Side-chain replacements in a minibinder against a Psychrobacter RES domain-containing protein

Target, RES domain-containing protein: MTNIIFKGIHGTTKYHFESIDQKGFIILPDAKIGKAGKGIYFWHYKKNRGTAIYCAQKWYDFALKQKMYDSNKDCQIVKIDVSIEADKEKVLDFDMEVRESFDEAFPIGSHNESSYGAMLDVFMQDLEESLNISYDLITVDLSVPGLGRNVAFSNGHPALIVKNDIDIKIIECID

Starting binder, 69 residues: MTEEQQLRRFIRLLEELLAEYEEAARLVREGRLDLDPQSMAHTGSQMVVIIEEILVDYRRQLAEVLRRQ

This is the structural model for those sequences.
Amino acid sequence: MTNIIFKGIHGTTKYHFESIDQKGFIILPDAKIGKAGKGIYFWHYKKNRGTAIYCAQKWYDFALKQKMYDSNKDCQIVKIDVSIEADKEKVLDFDMEVRESFDEAFPIGSHNESSYGAMLDVFMQDLEESLNISYDLITVDLSVPGLGRNVAFSNGHPALIVKNDIDIKIIECID
Amino acid sequence: MTEEQQLRRFIRLLEELLAEYEEAARLVREGRLDLDPQSMAHTGSQMVVIIEEILVDYRRQLAEVLRRQ
């Protein structure tokens, strides 16, 4: 068993952070639904967290504009810097080979963007059943609203999606 | 695996996923789940609708495959 450490930024609200601070990051059967399916989403970084922090801000701005938060609660942004320890053998990197397998199962142009999260969950379940393995973490590039105009080389940014209960340690909270 | 077998497998997996999101929607209504959106904003109830629409499409595809036989 070989463990690997990932670094990431989780953007959320003050009222959600209060729960995370007391209970930790908790994966429920349906906790988060993004383009990479169920899980807890972090913007990945290795040395420089600046772009990851910016991505968290952009998604918060989008979520706020879409009125996704309970307006009766404290919705001020909180950015959480974390360290994630995972078993390297239970990490799925969505590289070119995995992406081509996904595209074979769900051909490009066959489905709209709103369904990609569900399709990725189905793909993961099918892959895990076929290989008799359980993945704890996915690494994948995800789109960020407005990022391409503000970052020279990317329309998206590397993300970490925690799929199962693994060790997530809070390094600090960033305002 | 045949096209029919693949479609039946994906329909089963989608039906299982639908049940998970239906349970999520129930937990939210009961105040036992507080969703924390990051890069994503669909509630359990919204995902139920999305998955139901995907299922309609996959069941249509399966019917077409069976008709070719």
């Amino acid at each position: 068993m070989t463990n690997i450490i990932f670094k990431g930024i989780h953007g959320t609200t003050k009222y959600h952070f209060e729960s995370i601070d007391q209970k930790g990051f908790i994966i429920l059967p349906d906790a988060k639904i993004g383009k990479a399916g169920k899980g807890i989403y972090f913007w990945h970084y290795k040395k420089n967290r600046g772009t990851a922090i910016y991505c968290a801000q952009k998604w918060y701005d989008f979520a706020l504009k879409q009125k996704m938060y309970d307006s009766n609660k404290d919705c001020q942004i909180v950015k959480i810097d974390v360290s994630i320890e995972a078993d390297k053998e239970k990490v799925l990197d969505f590289d070119m080979e995995v992406r081509e397998s996904f595209d074979e199962a769900f051909p490009i142009g066959s489905h709209n963007e709103s369904s990609y999260g569900a399709m990725l969950d189905v793909f993961m379940q099918d892959l895990e059943e076929s290989l008799n393995i359980s993945y704890d973490l996915i690494t994948v590039d995800l789109s960020v609203p407005g990022l391409g105009r503000n970052v020279a080389f990317s329309n998206g940014h590397p993300a970490l999606i925690v799929k199962n209960d693994i060790d997530i340690k809070i390094i600090e909270c960033i305002d | 695996m045949t096209e029919e077998q693949q479609l039946r497998r994906f329909i089963r997996l989608l039906e299982e996923l639908l049940a998970e999101y239906e349970e999520a929607a129930r937990l939210v209504r009961e105040g036992r789940l507080d969703l924390d959106p990051q890069s994503m904003a669909h509630t359990g109830s919204q995902m139920v609708v999305i998955i139901e629409e995907i299922l309609v499409d996959y069941r249509r595809q399966l019917a077409e495959v069976l008709r070719r036989q």

In the starting model, two binder helices lay against a largely helical target surface, comprising nonpolar Phe106, Ala118 and Val122 and acidic Asp121, Asp126 and Glu129. The binder's connecting loop reached a second region around target His10, Thr12, His16 and Tyr69. All structures and outcomes were computed, and none was measured in the laboratory. Each variant was built on and compared with the reference, the best design up to that point. Replacements always refer to the binder.

(1) R12Y left computed binding about the same. Arg12, in binder helix 1, had formed a salt bridge with target Glu129, whereas tyrosine found no lasting partner. The bridge appeared dispensable with tyrosine in its place, and the starting design remained the reference.

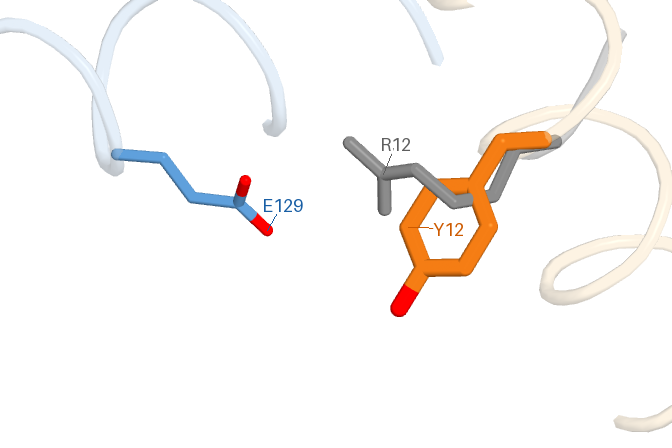
R12Y beside target Glu129, with the old side chain gray, the new one orange and the target residue blue. In every panel, a dashed line is a polar contact in that particular model; some don't hold up in repeat predictions, and the text doesn't count them.

(2) For A25I, the binding prediction was essentially unchanged. Neither alanine nor isoleucine at this helix 1 position touched the target consistently, so the added nonpolar bulk presumably had nothing to bury against. The replacement was not kept.

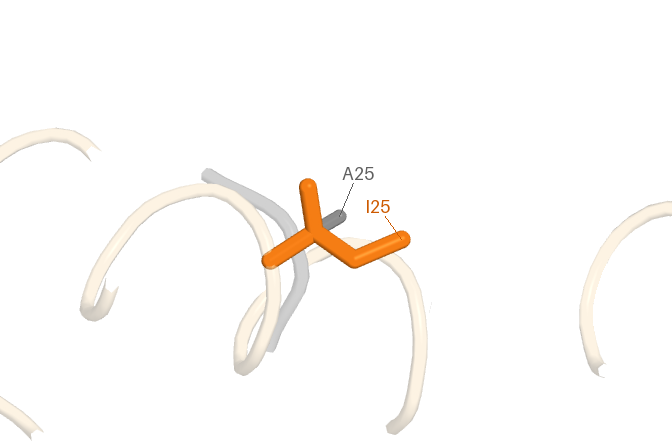
A25I, with no target residue near enough to be drawn.

(3) With I54V, the binder's modelled hold stayed much the same. Ile54, in binder helix 2, had rested on target Ser115. Valine met target Met119 instead, and binder Ile51 gained contact with target Ala118. These exchanges may have balanced, and isoleucine was retained.

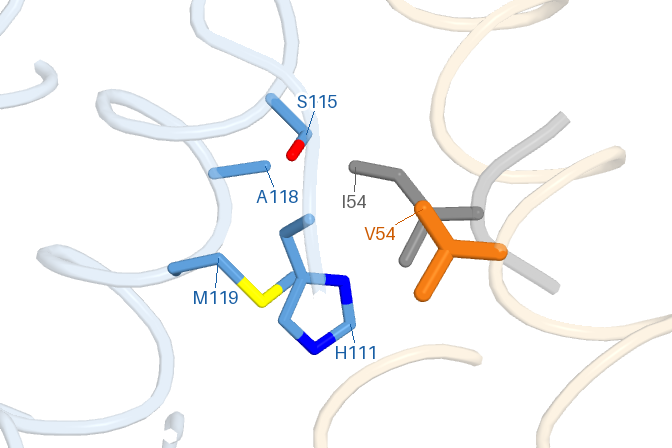
I54V with target His111, Ser115, Ala118 and Met119.

(4) S39N was predicted to give a better binder and became the reference. Both side chains lay against target Tyr41, but elsewhere in the binder loop Asp34 gained a hydrogen bond to target Tyr15, and Asp36 settled against target Thr12. The benefit may therefore have come indirectly, through the seating of the loop.

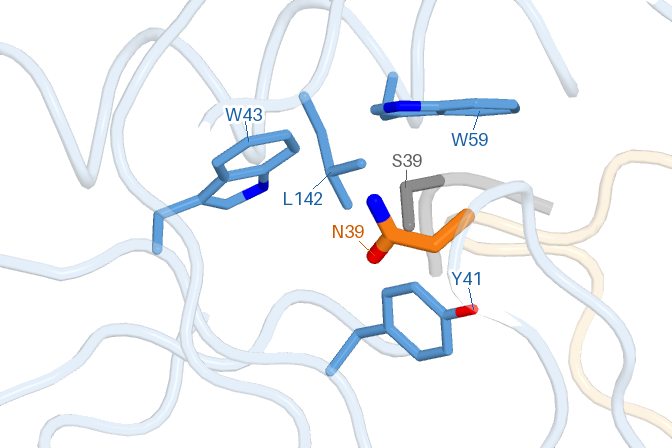
S39N with target Tyr41, Trp43, Trp59 and Leu142.

(5) Weaker binding was computed for M40P. Met40, in the binder loop, had only grazed target Ile33, Gly34 and Trp59, while proline pressed against target Trp59, Phe62, Ala63 and Met68. However, binder Asp34 lost its salt bridge to target Lys73. Proline's constrained backbone may have cost the loop more than the new packing returned.

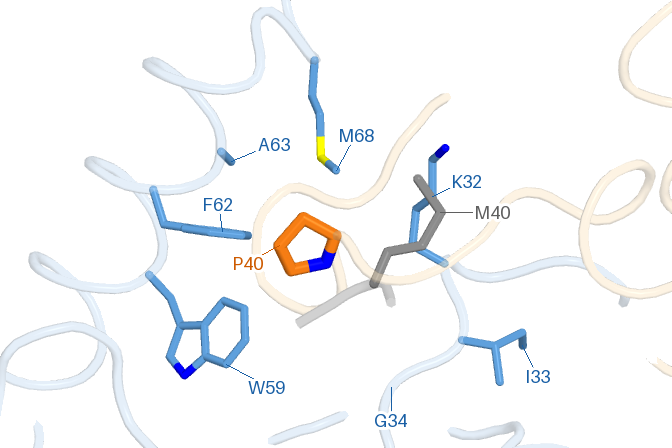
M40P with target residues including Ile33, Trp59, Phe62 and Met68.

(6) For L13V, predicted binding fell below the reference. Leu13, in binder helix 1, had contacted target Val122 and Asp126. The variant could not be placed reliably, so its contacts were unknown. Valine's shorter reach and lower helix propensity were both plausible causes.

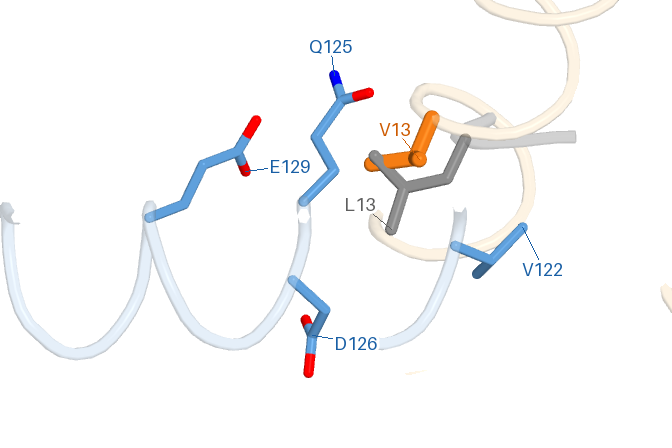
L13V with target Val122, Gln125, Asp126 and Glu129.

(7) With F10V+D34Y, the modelled hold loosened. Phe10, in binder helix 1, had covered target Ala105, Phe106 and Asp126, whereas valine merely brushed target Val122. In the binder loop, Tyr34 still lay against target Tyr15 and made a backbone hydrogen bond with target His16, but lacked aspartate's hydrogen bond to target Tyr15 and salt bridge to target Lys73. Either replacement could have been responsible.

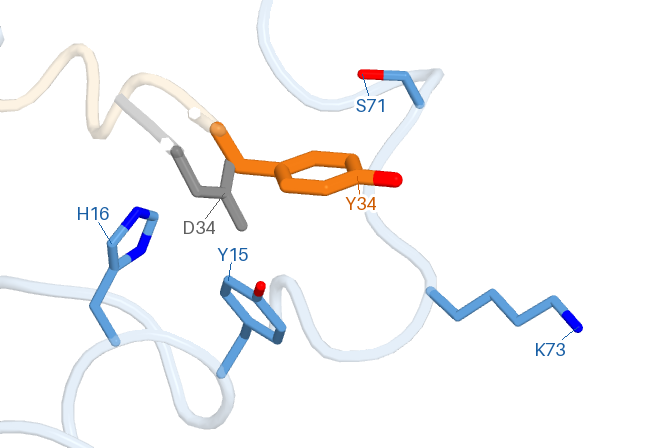
D34Y with target Tyr15, His16, Ser71 and Lys73.

(8) D36L was predicted to make a poorer binder. Asp36, in the binder loop, had hydrogen-bonded to target Thr12, leaned on target His16 and paired with target Lys32. No dependable arrangement emerged for the variant. Leucine can supply neither polar interaction, which probably made it a poor match here.

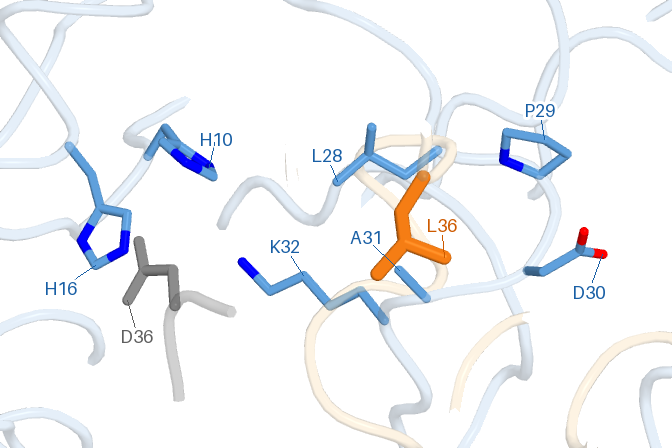
D36L laid onto the earlier design's pose, with target residues including His10, His16 and Lys32.

(9) Computed binding weakened with L17S. Leu17, in binder helix 1, had sat against target Ala118 and Asp121, and serine maintained no contact. Binder His42 also lost a backbone hydrogen bond with target Ile33. A small polar side chain probably left this part of the interface underfilled.

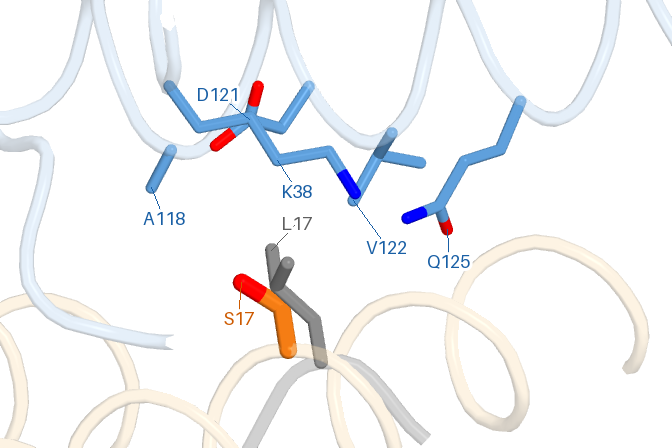
L17S with target Lys38, Ala118, Asp121, Val122 and Gln125.

(10) For L17I, the binding prediction roughly matched the reference. Isoleucine kept contact with target Asp121 and exchanged target Ala118 for Val122 and Gln125. Together with the serine variant, this suggested that nonpolar bulk mattered more than exact branching. Leucine was retained.

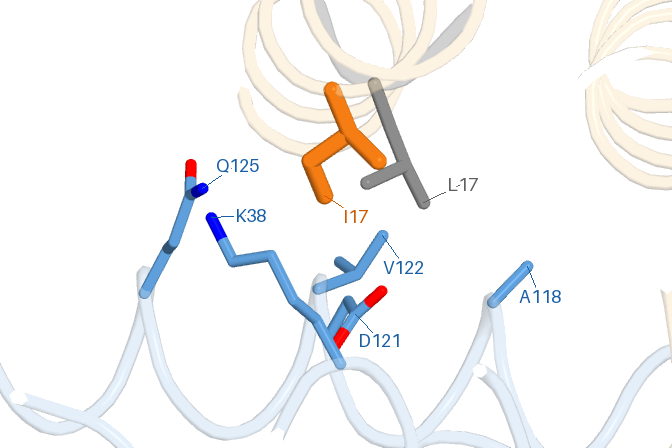
L17I with target Lys38, Ala118, Asp121, Val122 and Gln125.

(11) With L33M+P37T, the predicted hold slackened. In the binder loop, Leu33 had touched target Leu28 and Ala31, whereas methionine met target Asp30. Threonine preserved proline's contacts with target Met68 and Tyr69, but binder Asp34 lost its hydrogen bond to target Tyr15. Reduced nonpolar packing or a more flexible loop could have contributed, but the two replacements were not tested separately.

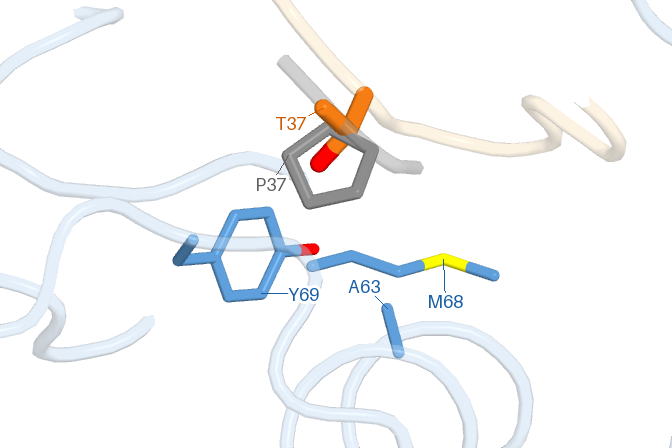
P37T with target Ala63, Met68 and Tyr69.

(12) R12A was expected to bind less well than the reference. Alanine removed the salt bridge to target Glu129, and some loop contacts also lapsed. Because tyrosine had lost the same bridge without penalty, charge alone did not explain the result. Side-chain size, or the different reference, may have mattered.

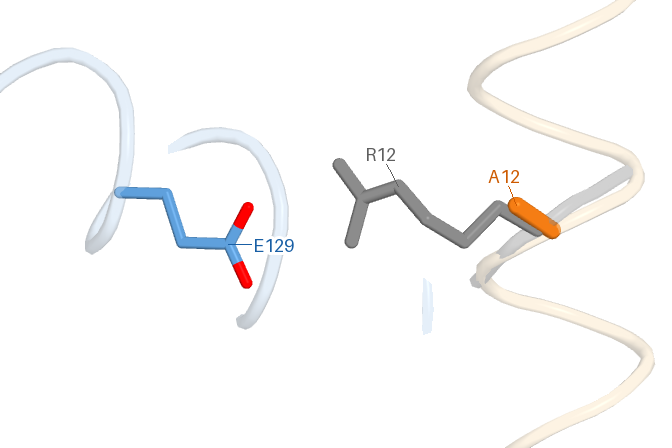
R12A beside target Glu129.

(13) Weaker binding was computed for D36F+M40Y. Binder Phe36 lay against target Thr13, His16 and Tyr69, without aspartate's polar links to target Thr12 and Lys32. Binder Tyr40 rested on target Trp59, which methionine had only skimmed, and the binder shifted on the target. The result agreed with a preference for aspartate at position 36, although tyrosine's share was unresolved.

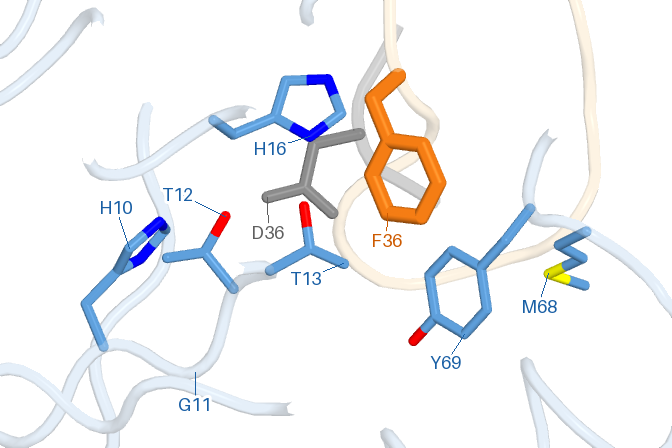
D36F with target residues including Thr12, Thr13, His16 and Tyr69.

(14) For F10R, predicted binding declined. Arginine kept contact with target Ala105 and formed a salt bridge with target Asp126, but gave up phenylalanine's contact with target Phe106. The new charge pair apparently did not compensate for the lost aromatic packing.

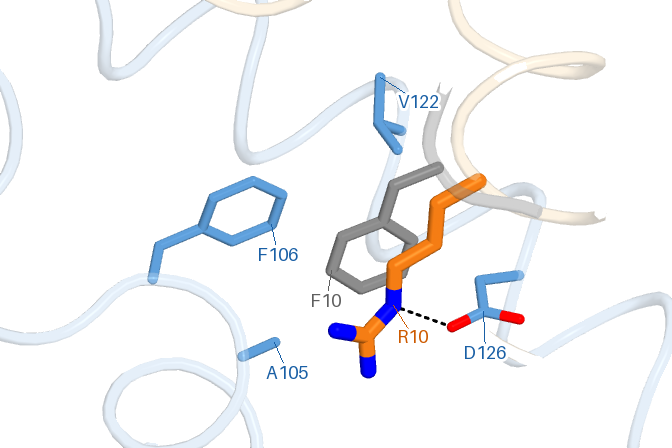
F10R with target Ala105, Phe106, Val122 and Asp126.

(15) With Y21D, the modelled hold loosened. Tyr21, in binder helix 1, had lain against target Ile33 and Lys38 and hydrogen-bonded to target Asp121. The variant's placement was uncertain. Aspartate would be expected to sacrifice the ring's packing and bring negative charge toward target Asp121.

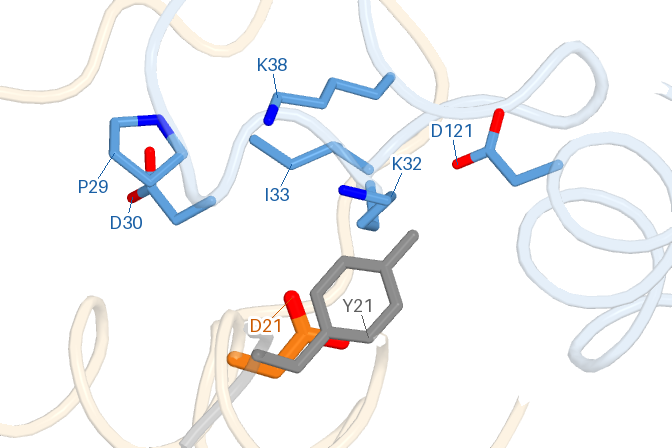
Y21D with target residues including Ile33, Lys38 and Asp121.

(16) L14F was predicted to give a far better binder and was carried forward with S39N. Leu14, in binder helix 1, had reached only target Val122, whereas phenylalanine also engaged target Phe106, Ala118 and Met119. The larger ring probably filled a hydrophobic recess that leucine had left partly empty.

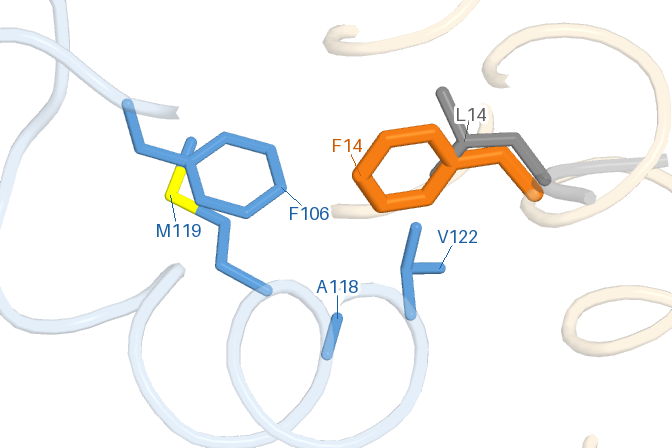
L14F with target Phe106, Ala118, Met119 and Val122.

(17) Tighter binding was computed for Q38L+G44P, and both replacements were kept. Gln38, in the binder loop, had contacted target Gly11 and Trp59 and hydrogen-bonded to the backbone of target Ala56. Leucine gave up that bond but added contacts with target Thr12 and Tyr60. In binder helix 2, neither Gly44 nor Pro44 made a persistent target contact. Better nonpolar packing, a stiffer backbone or both may have helped.

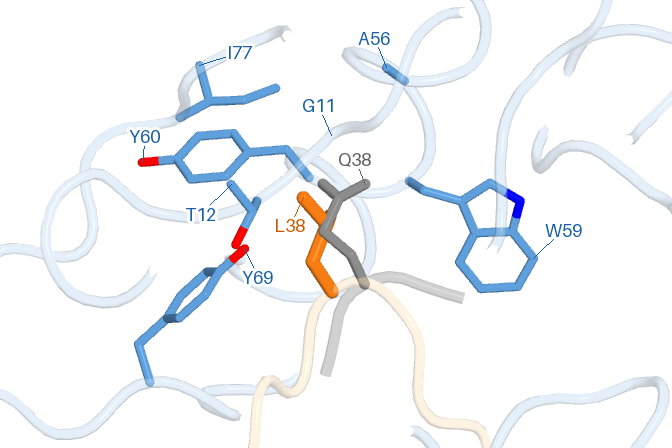
Q38L with target residues including Gly11, Thr12, Ala56, Trp59 and Tyr60.

The best design overall carried L14F+Q38L+S39N+G44P and was predicted to bind far better than the starting binder, with a confidently modelled interface.

Final binder: MTEEQQLRRFIRLFEELLAEYEEAARLVREGRLDLDPLNMAHTPSQMVVIIEEILVDYRRQLAEVLRRQ

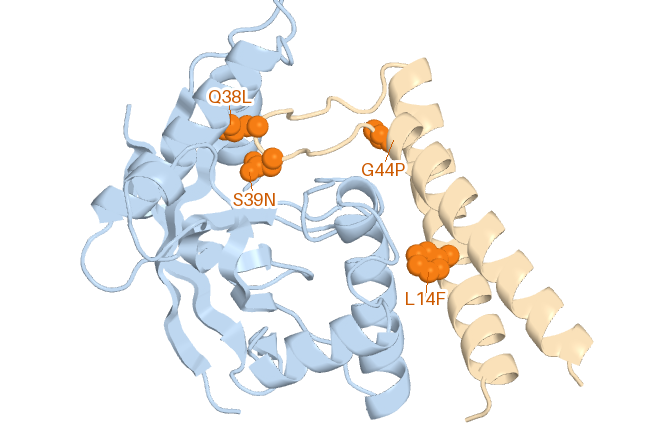
The final complex, with the target pale blue, the binder pale orange and the side chains that differ from the start as orange spheres.

Overall, the predictions favored a substantial nonpolar face on binder helix 1. This comprised phenylalanine at positions 10 and 14 against target Phe106 and Val122, leucine at 13, leucine or isoleucine at 17, and tyrosine at 21 against target Ile33 and Lys38. In the binder loop, they favored aspartate at 36 near target Thr12 and asparagine at 39. Leucine at 38, against target Trp59 and Tyr60, was favored jointly with proline at 44. Binder Asp34 supplied polar links to target Tyr15 and Lys73, although it was never replaced alone.

The predictions disfavored valine at binder position 13, small polar or charged substitutes on the nonpolar face, alanine at 12, hydrophobic residues at 36 and proline at 40. Added bulk was most clearly rewarded where it met the target's hydrophobic patch around Phe106, Ala118, Met119 and Val122.